Reading the interface of a minibinder for a KTSC domain protein

The target, a KTSC domain-containing protein from Paenibacillus: MMIRLNEYRYKEEYTYHLLQSLKNGEAEVFRKDFQELHPSDRAHFFLELSESGRCRVYSVLSPGEFGELYAELTSGMQTRCMQELNRPPAAQMLNKSG

The starting binder, 93 residues long: SERAELIKEIKEAIKEAREADEKAGGDNSPEAIKKHKRLLRLLKRLIKVLKDKKLREYLAYFRAIVAAALKLGKTEDALKELQIAIDRIERSQ

Here is the predicted structure of the unmutated complex.
């Protein structure tokens, strides 16, 4: 199921929920609810994050899920994500214990 | 070693994929698609032989990025960053 945030009555509550699950390290909750969003809304949410927020996304999404997100990003953000993944801090975060 | 040989093959596959992209003029020609799919298979094999879990996840992310870029028909930046990632993995010996 896809949620289009600009048409969603509870847009601010949904966004807040996503941010809190990400901040609190609730990986399975975040993954489930993030993927209910339409792909373009996933990209928009991701674009609004700080670098540390993006790195948390890298630590909770599977490679396949990230690939879907990547496809929706602007060229500039695609480049930024690849560079962030190649930086030592982000590369270290990818291998989180379960 | 299997790791070292796969790294060598992957470097060659990246070069071949970039060359095929240049010949295609940015379009997804059948030859360019074939070269990228071979690259994705080689990456999968390297991921399986890497012992370090962090390196496996790291490389898996780049494989997913290349696959997404191929579907979009714009692989140049993804291949450049993959080369950097492969060089890093090679140096981790």
């Amino acid at each position: 199921m896809m949620i289009r945030l600009n048409e969603y009555r509870y847009k601010e509550e949904y966004t807040y929920h996503l941010l809190q699950s990400l901040k609190n390290g609730e990986a399975e909750v975040f993954r489930k609810d993030f993927q209910e969003l339409h792909p373009s809304d996933r990209a928009h949410f991701f674009l609004e994050l700080s670098e540390s927020g993006r790195c948390r996304v890298y630590s909770v999404l599977s490679p396949g899920e990230f690939g879907e997100l990547y496809a929706e990003l602007t060229s500039g953000m695609q480049t930024r994500c690849m560079q962030e993944l190649n930086r030592p801090p982000a590369a270290q975060m990818l291998n989180k214990s379960g | 070693s299997e790791r070292a040989e796969l790294i060598k093959e992957i470097k060659e596959a990246i070069k071949e994929a970039r060359e095929a992209d240049e010949k295609a003029g940015g379009d997804n020609s059948p030859e360019a698609i074939k070269k990228h799919k071979r690259l994705l298979r080689l990456l999968k094999r390297l991921i399986k032989v890497l012992k370090d879990k962090k390196l496996r996840e790291y490389l898996a992310y780049f494989r997913a990025i290349v696959a997404a870029a191929l579907k979009l028909g714009k692989t140049e930046d993804a291949l450049k960053e993959l080369q950097i990632a492969i060089d890093r993995i090679e140096r981790s010996q």

The site is mostly helical. The binder's third helix lies against target P63, F66, Y70, M82 and L85, while its fourth reaches target M82 and N86. Every structure and every change in binding here is computed, with nothing measured. Each design makes substitutions in the incumbent, the best binder so far.

Does a binder with K53→R and I65→L bind better or worse than the starting incumbent?

Prediction: Far worse. The variant cannot be placed reliably on the target. Binder K53 has no steady contact, whereas I65 sits against target F66, Y70 and M82. Leucine is equally hydrophobic but branches differently, so shape may matter here, though the substitutions are not tested apart.

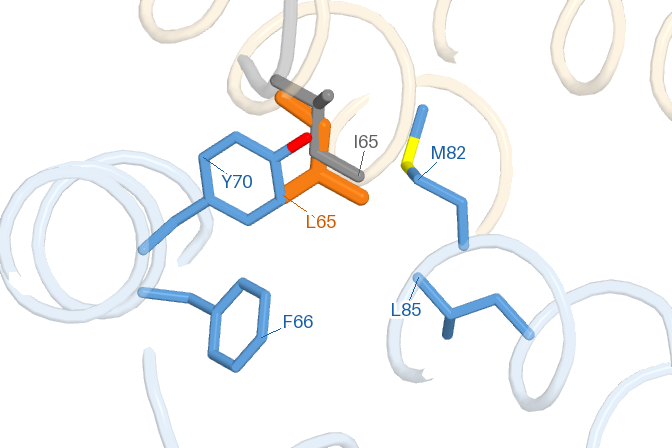
I65→L beside target F66, Y70, M82 and L85, with the old side chain gray, the new one orange and the target's residues blue. Each close-up shows one of several predicted models, with close polar atoms joined by dashes; the description keeps to bonds found in a majority of the models.

Should R45→E with Y61→F bind worse than the incumbent?

Prediction: No, it should bind better, and both substitutions carry forward. Binder position 45, in the second helix, makes no steady contact either way. At 61, removing the hydroxyl removes hydrogen bonds to the backbone of target Y58 and L61, while the ring stays against target S62, P63 and F66. Those bonds seem dispensable, but the contacts do not explain the gain.

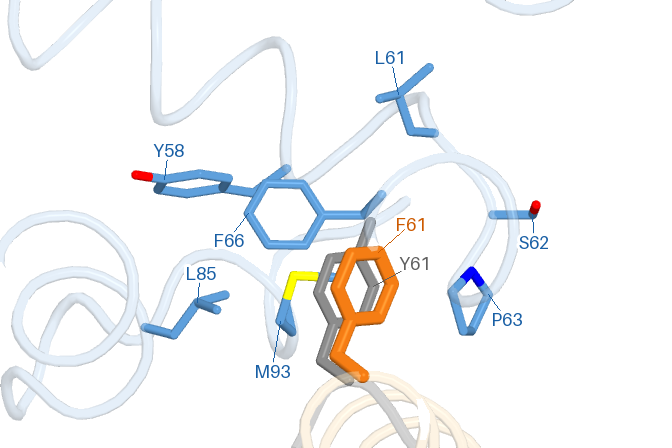
Y61→F near target Y58, L61, S62, P63 and F66.

With I65→P and R88→V, would the binder hold the target more firmly?

Prediction: No, far less firmly, and its position becomes uncertain. Proline probably disturbs the third helix just where binder I65 meets target F66, Y70 and M82. Binder R88 only grazes target N86 and A91 in this incumbent.

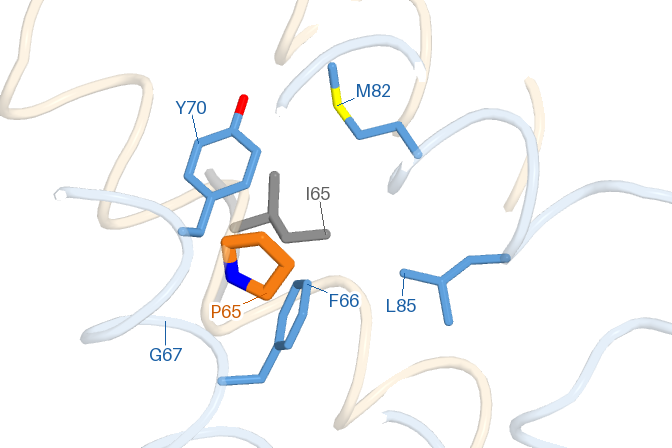
I65→P laid onto the earlier design's pose, near target F66, Y70 and M82.

Does E81→D with R88→M tend to improve or spoil binding?

Prediction: It tends to spoil it badly, leaving no dependable arrangement. Binder E81, in the fourth helix, rests against target M82 and hydrogen-bonds to N86. Aspartate keeps the charge but is a carbon shorter, perhaps too short. Methionine also removes the charge at 88.

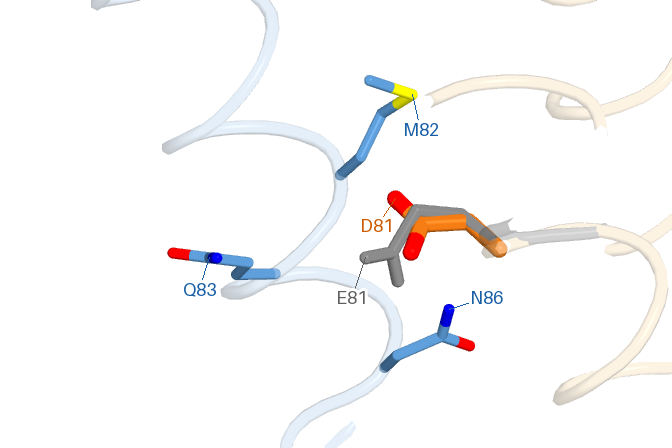
E81→D laid onto the earlier design's pose, near target M82, Q83 and N86.

What about A78→V with E81→K: tighter, looser or the same?

Prediction: Much looser, with no trustworthy placement. Valine adds branched bulk where binder A78 brushes target M82. Lysine reverses the charge at 81 and cannot accept hydrogen bonds as glutamate does, which may cost the link to target N86.

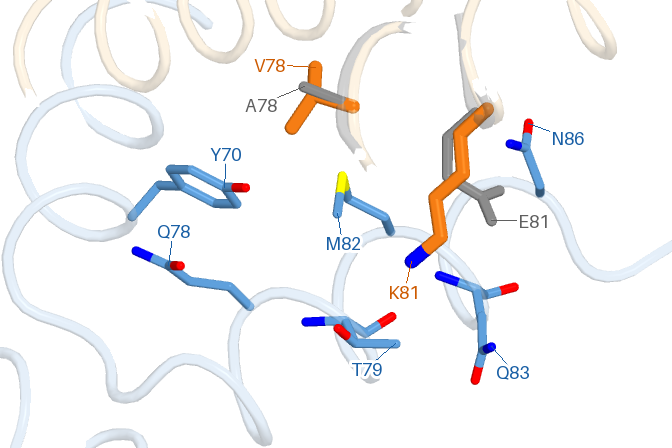
E81→K and A78→V laid onto the earlier design's pose, near target Y70, M82 and N86.

Is a design with E57→R and F61→W better or worse than the incumbent?

Prediction: Far worse, and how it would sit is unclear. Binder E57 touches target P63, and F61 lies against target S62, P63 and F66. Tryptophan may be too large there, although the charge reversal at 57 could also be responsible.

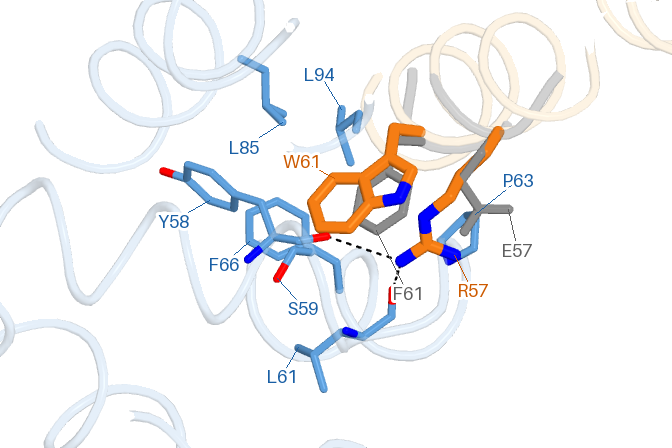
F61→W and E57→R near target L61, P63 and F66.

Should we expect R41→V with A78→E to weaken binding?

Prediction: No, it should bind better, and this becomes the incumbent. Binder position 41 has no steady contact before or after. Where alanine only skimmed target M82, glutamate lies against M82 and Y70 and hydrogen-bonds to Y70, plausibly explaining the gain. Binder F62 also picks up target M82, while binder A68 loses target Y70 and binder K74 loses a hydrogen bond to target S75.

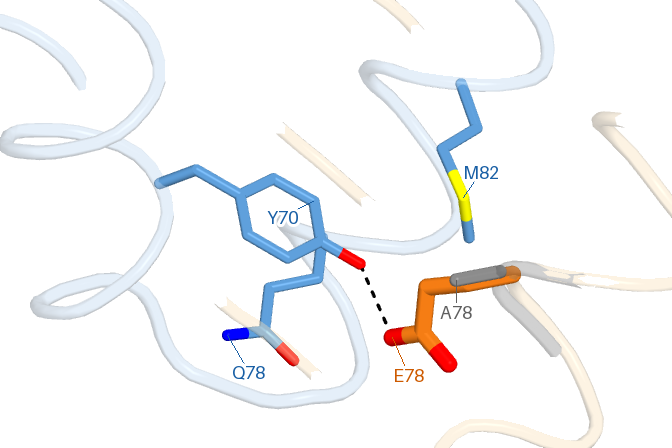
A78→E near target Y70, Q78 and M82.

Would L55→F with D77→P give a firmer hold?

Prediction: No, a far weaker one, with no reliable pose. Binder L55 has no steady contact, and D77 only brushes target T79 and M82. The contacts explain little, though a larger ring in the third helix or proline in the fourth might distort the binder itself.

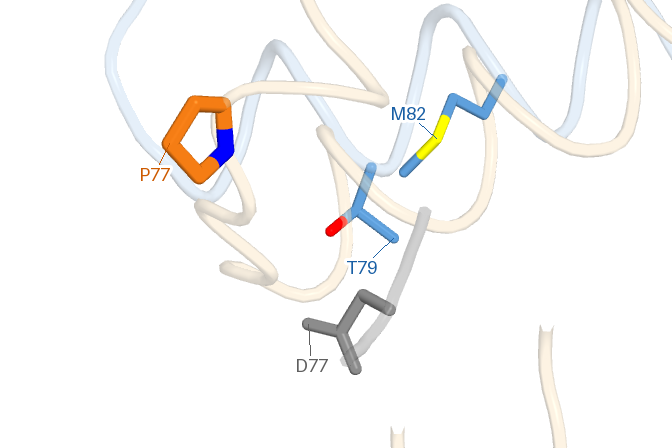
D77→P laid onto the earlier design's pose, near target T79 and M82.

Are E57→I and A60→K likely to help or harm binding?

Prediction: They harm it greatly, and the complex becomes uncertain. Binder E57 now just grazes target L61 and P63, while A60 sits against P63. A long, charged lysine may not fit where a methyl group meets that ring.

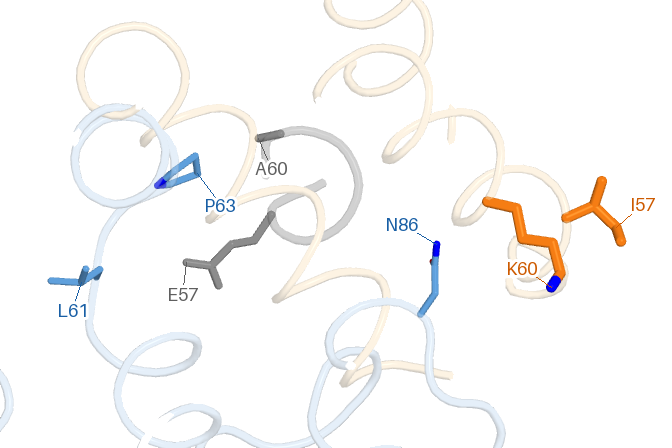
E57→I and A60→K laid onto the earlier design's pose, near target L61, P63 and N86.

What is the verdict on R38→K with Y58→T?

Prediction: Tighter, and both substitutions are kept. Binder position 38 stays without steady contact. Binder Y58 gives up its hydrogen bond to target N86, the smaller threonine merely brushes target L85, and binder K54 loses target N95. These losses do not account for the improvement.

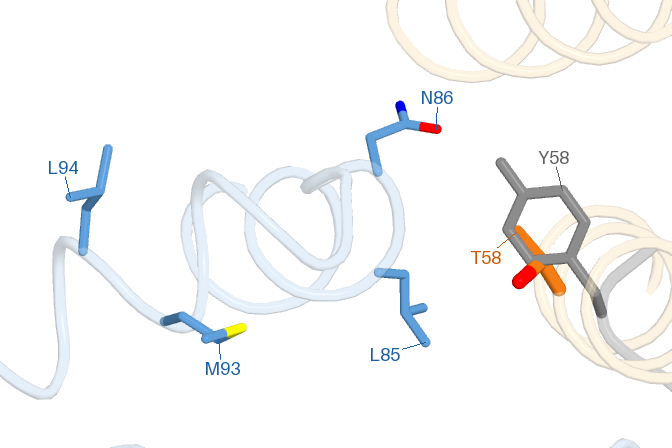
Y58→T near target L85, N86, M93 and L94.

Does I65→H with L72→I bind better or worse?

Prediction: Far worse, without a dependable placement. Histidine brings a polar ring to target F66, Y70 and M82, and isoleucine reshapes the binder's contact with target A71. Leucine, proline and histidine at 65 all accompany large losses, suggesting a close fit for isoleucine, though each comes with another substitution.

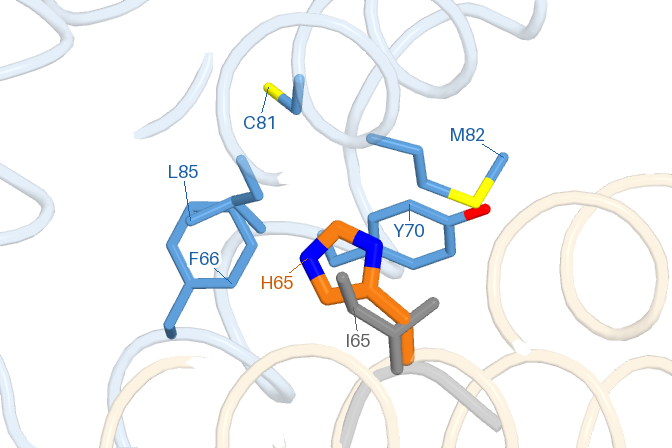
I65→H laid onto the earlier design's pose, near target F66, Y70, M82 and L85.

Should E78→Q with R88→E bind worse than the incumbent?

Prediction: No, about the same, so the incumbent stays. Glutamine keeps the hydrogen bond to target Y70 and the contact with M82, suggesting that charge is optional at binder 78. Binder R88, which in this incumbent hydrogen-bonds to the backbone of target N86, gives way to a glutamate with no steady contact, at little apparent cost.

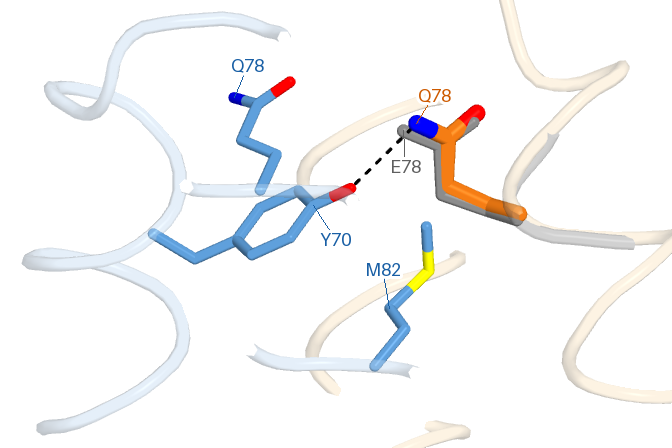
E78→Q near target Y70, Q78 and M82.

Would F61→Y with D77→E hold on more firmly?

Prediction: No, about as firmly, and neither is kept. Tyrosine restores the backbone hydrogen bonds to target Y58 and L61, and binder R88 gains one to the backbone of target R87. Either acid at binder 77 just skims target M82. At 61, the ring seems to matter more than the hydroxyl.

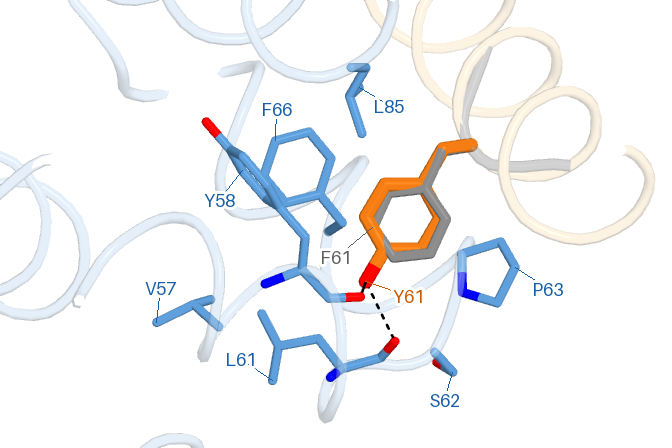
F61→Y near target Y58, L61, P63, F66 and L85.

Does E78→D with A85→G tend to improve or spoil binding?

Prediction: It tends to spoil it badly. Aspartate still touches target M82 but loses Y70, hydrogen bond included, presumably for lack of reach. Glycine at binder 85 grazes target N86 as alanine does, yet may also loosen the fourth helix.

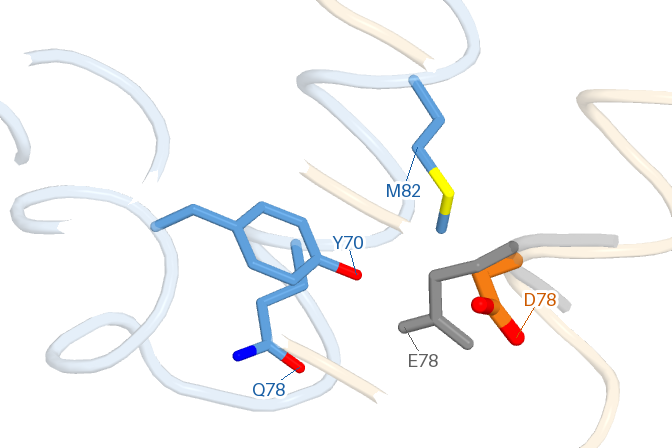
E78→D near target Y70, Q78 and M82.

Is F62→Y with E78→S tighter, looser or the same?

Prediction: Much looser. Serine, also short, loses target Y70. Tyrosine at binder 62 gains a hydrogen bond to the backbone of target M82 but leaves target L85. Binder E81 switches its hydrogen bonding from target N86 to Q83, and binder I84 loses N86 too. The new bonds apparently cannot make up for these losses.

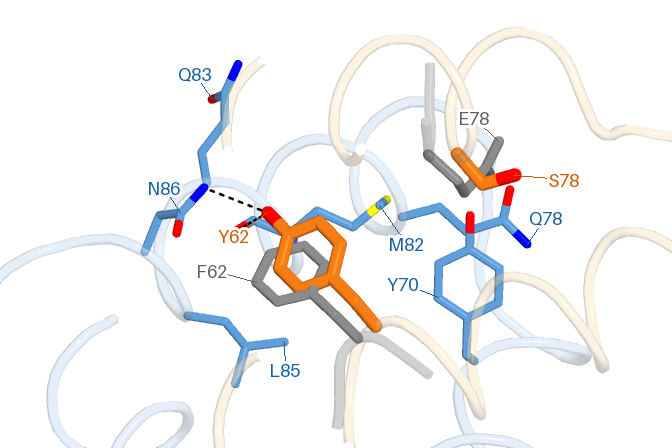
F62→Y and E78→S near target Y70, M82, L85 and N86.

Does E81→F with R88→F bind better or worse?

Prediction: Far worse. Binder F81 lies against target T79, M82 and Q83, but its ring cannot replace glutamate's hydrogen bonding to N86. Binder F88 makes no steady contact, and I84 loses N86 as well. Since R88's contacts seemed expendable earlier, position 81 is the likelier cause.

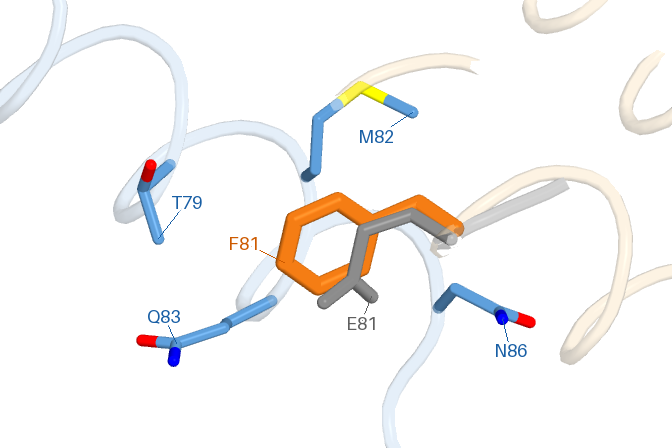
E81→F near target T79, M82, Q83 and N86.

Should A68→Y with D77→M weaken binding?

Prediction: Yes, greatly. Binder A68 rests against target G67, and tyrosine spreads onto target E68 and A71 as well. Methionine at binder 77 brushes target T79 instead of M82. The added contact brings no benefit, perhaps because a large ring crowds the closely spaced helices.

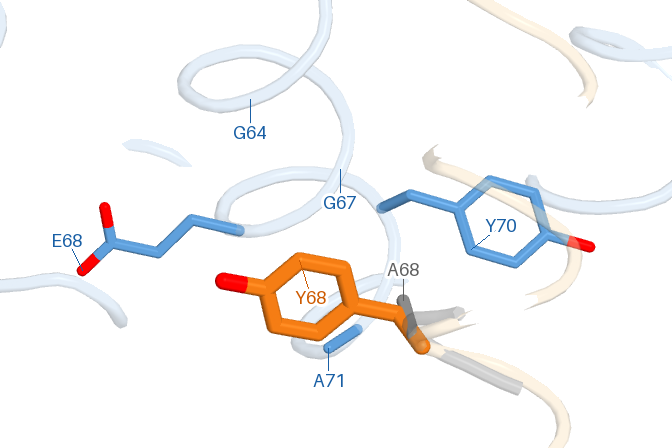
A68→Y near target G67, E68 and A71.

Would A64→Y with R88→W give a firmer grip?

Prediction: No, a far weaker one, with no credible placement. Binder A64 sits against target P63, probably leaving little room for tyrosine. Tryptophan also puts a bulky ring where arginine hydrogen-bonds to the backbone of target N86.

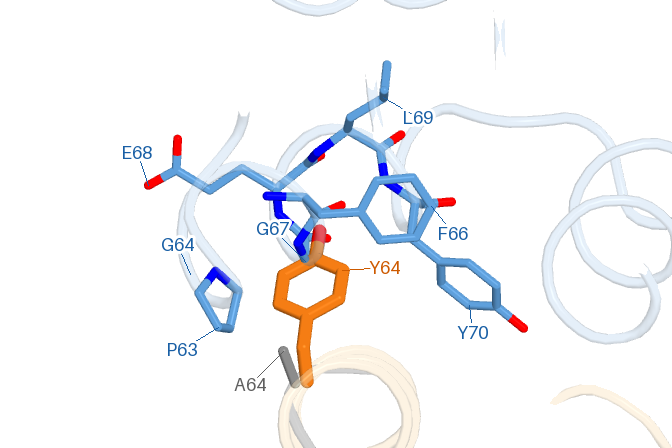
A64→Y laid onto the earlier design's pose, near target P63, G64, F66 and G67.

The best design overall carries R38→K, R41→V, R45→E, Y58→T, Y61→F and A78→E. It is predicted to bind far better than the start, with a confidently modelled interface.

Its sequence: SERAELIKEIKEAIKEAREADEKAGGDNSPEAIKKHKKLLVLLKELIKVLKDKKLRETLAFFRAIVAAALKLGKTEDELKELQIAIDRIERSQ

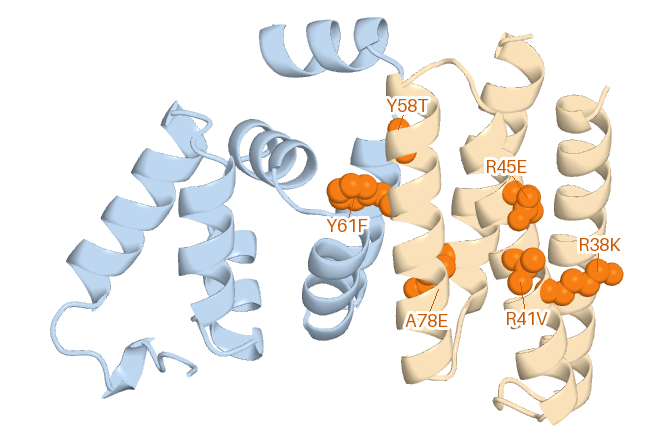
The final complex, target pale blue and binder pale orange, with side chains that differ from the start as orange spheres.

What does this target want? Since substitutions come in pairs, each preference is an inference. On the binder's third helix, the predictions favor a hydrophobic core: phenylalanine or tyrosine at 61 against target P63 and F66, phenylalanine at 62 against target M82 and L85, and isoleucine at 65 against target F66, Y70 and M82. Around it they favor alanine at binder 60, 64 and 68, facing target P63 and G67.

On the fourth helix, they favor long polar side chains: glutamate or glutamine at 78 to reach target Y70, and glutamate at 81 to hydrogen-bond with target N86. Binder R88 appears less essential. The predictions argue against shortening 78 or 81, adding bulk at the alanines facing P63 and G67, enlarging 61 to tryptophan, and introducing proline or glycine into the contacting helices.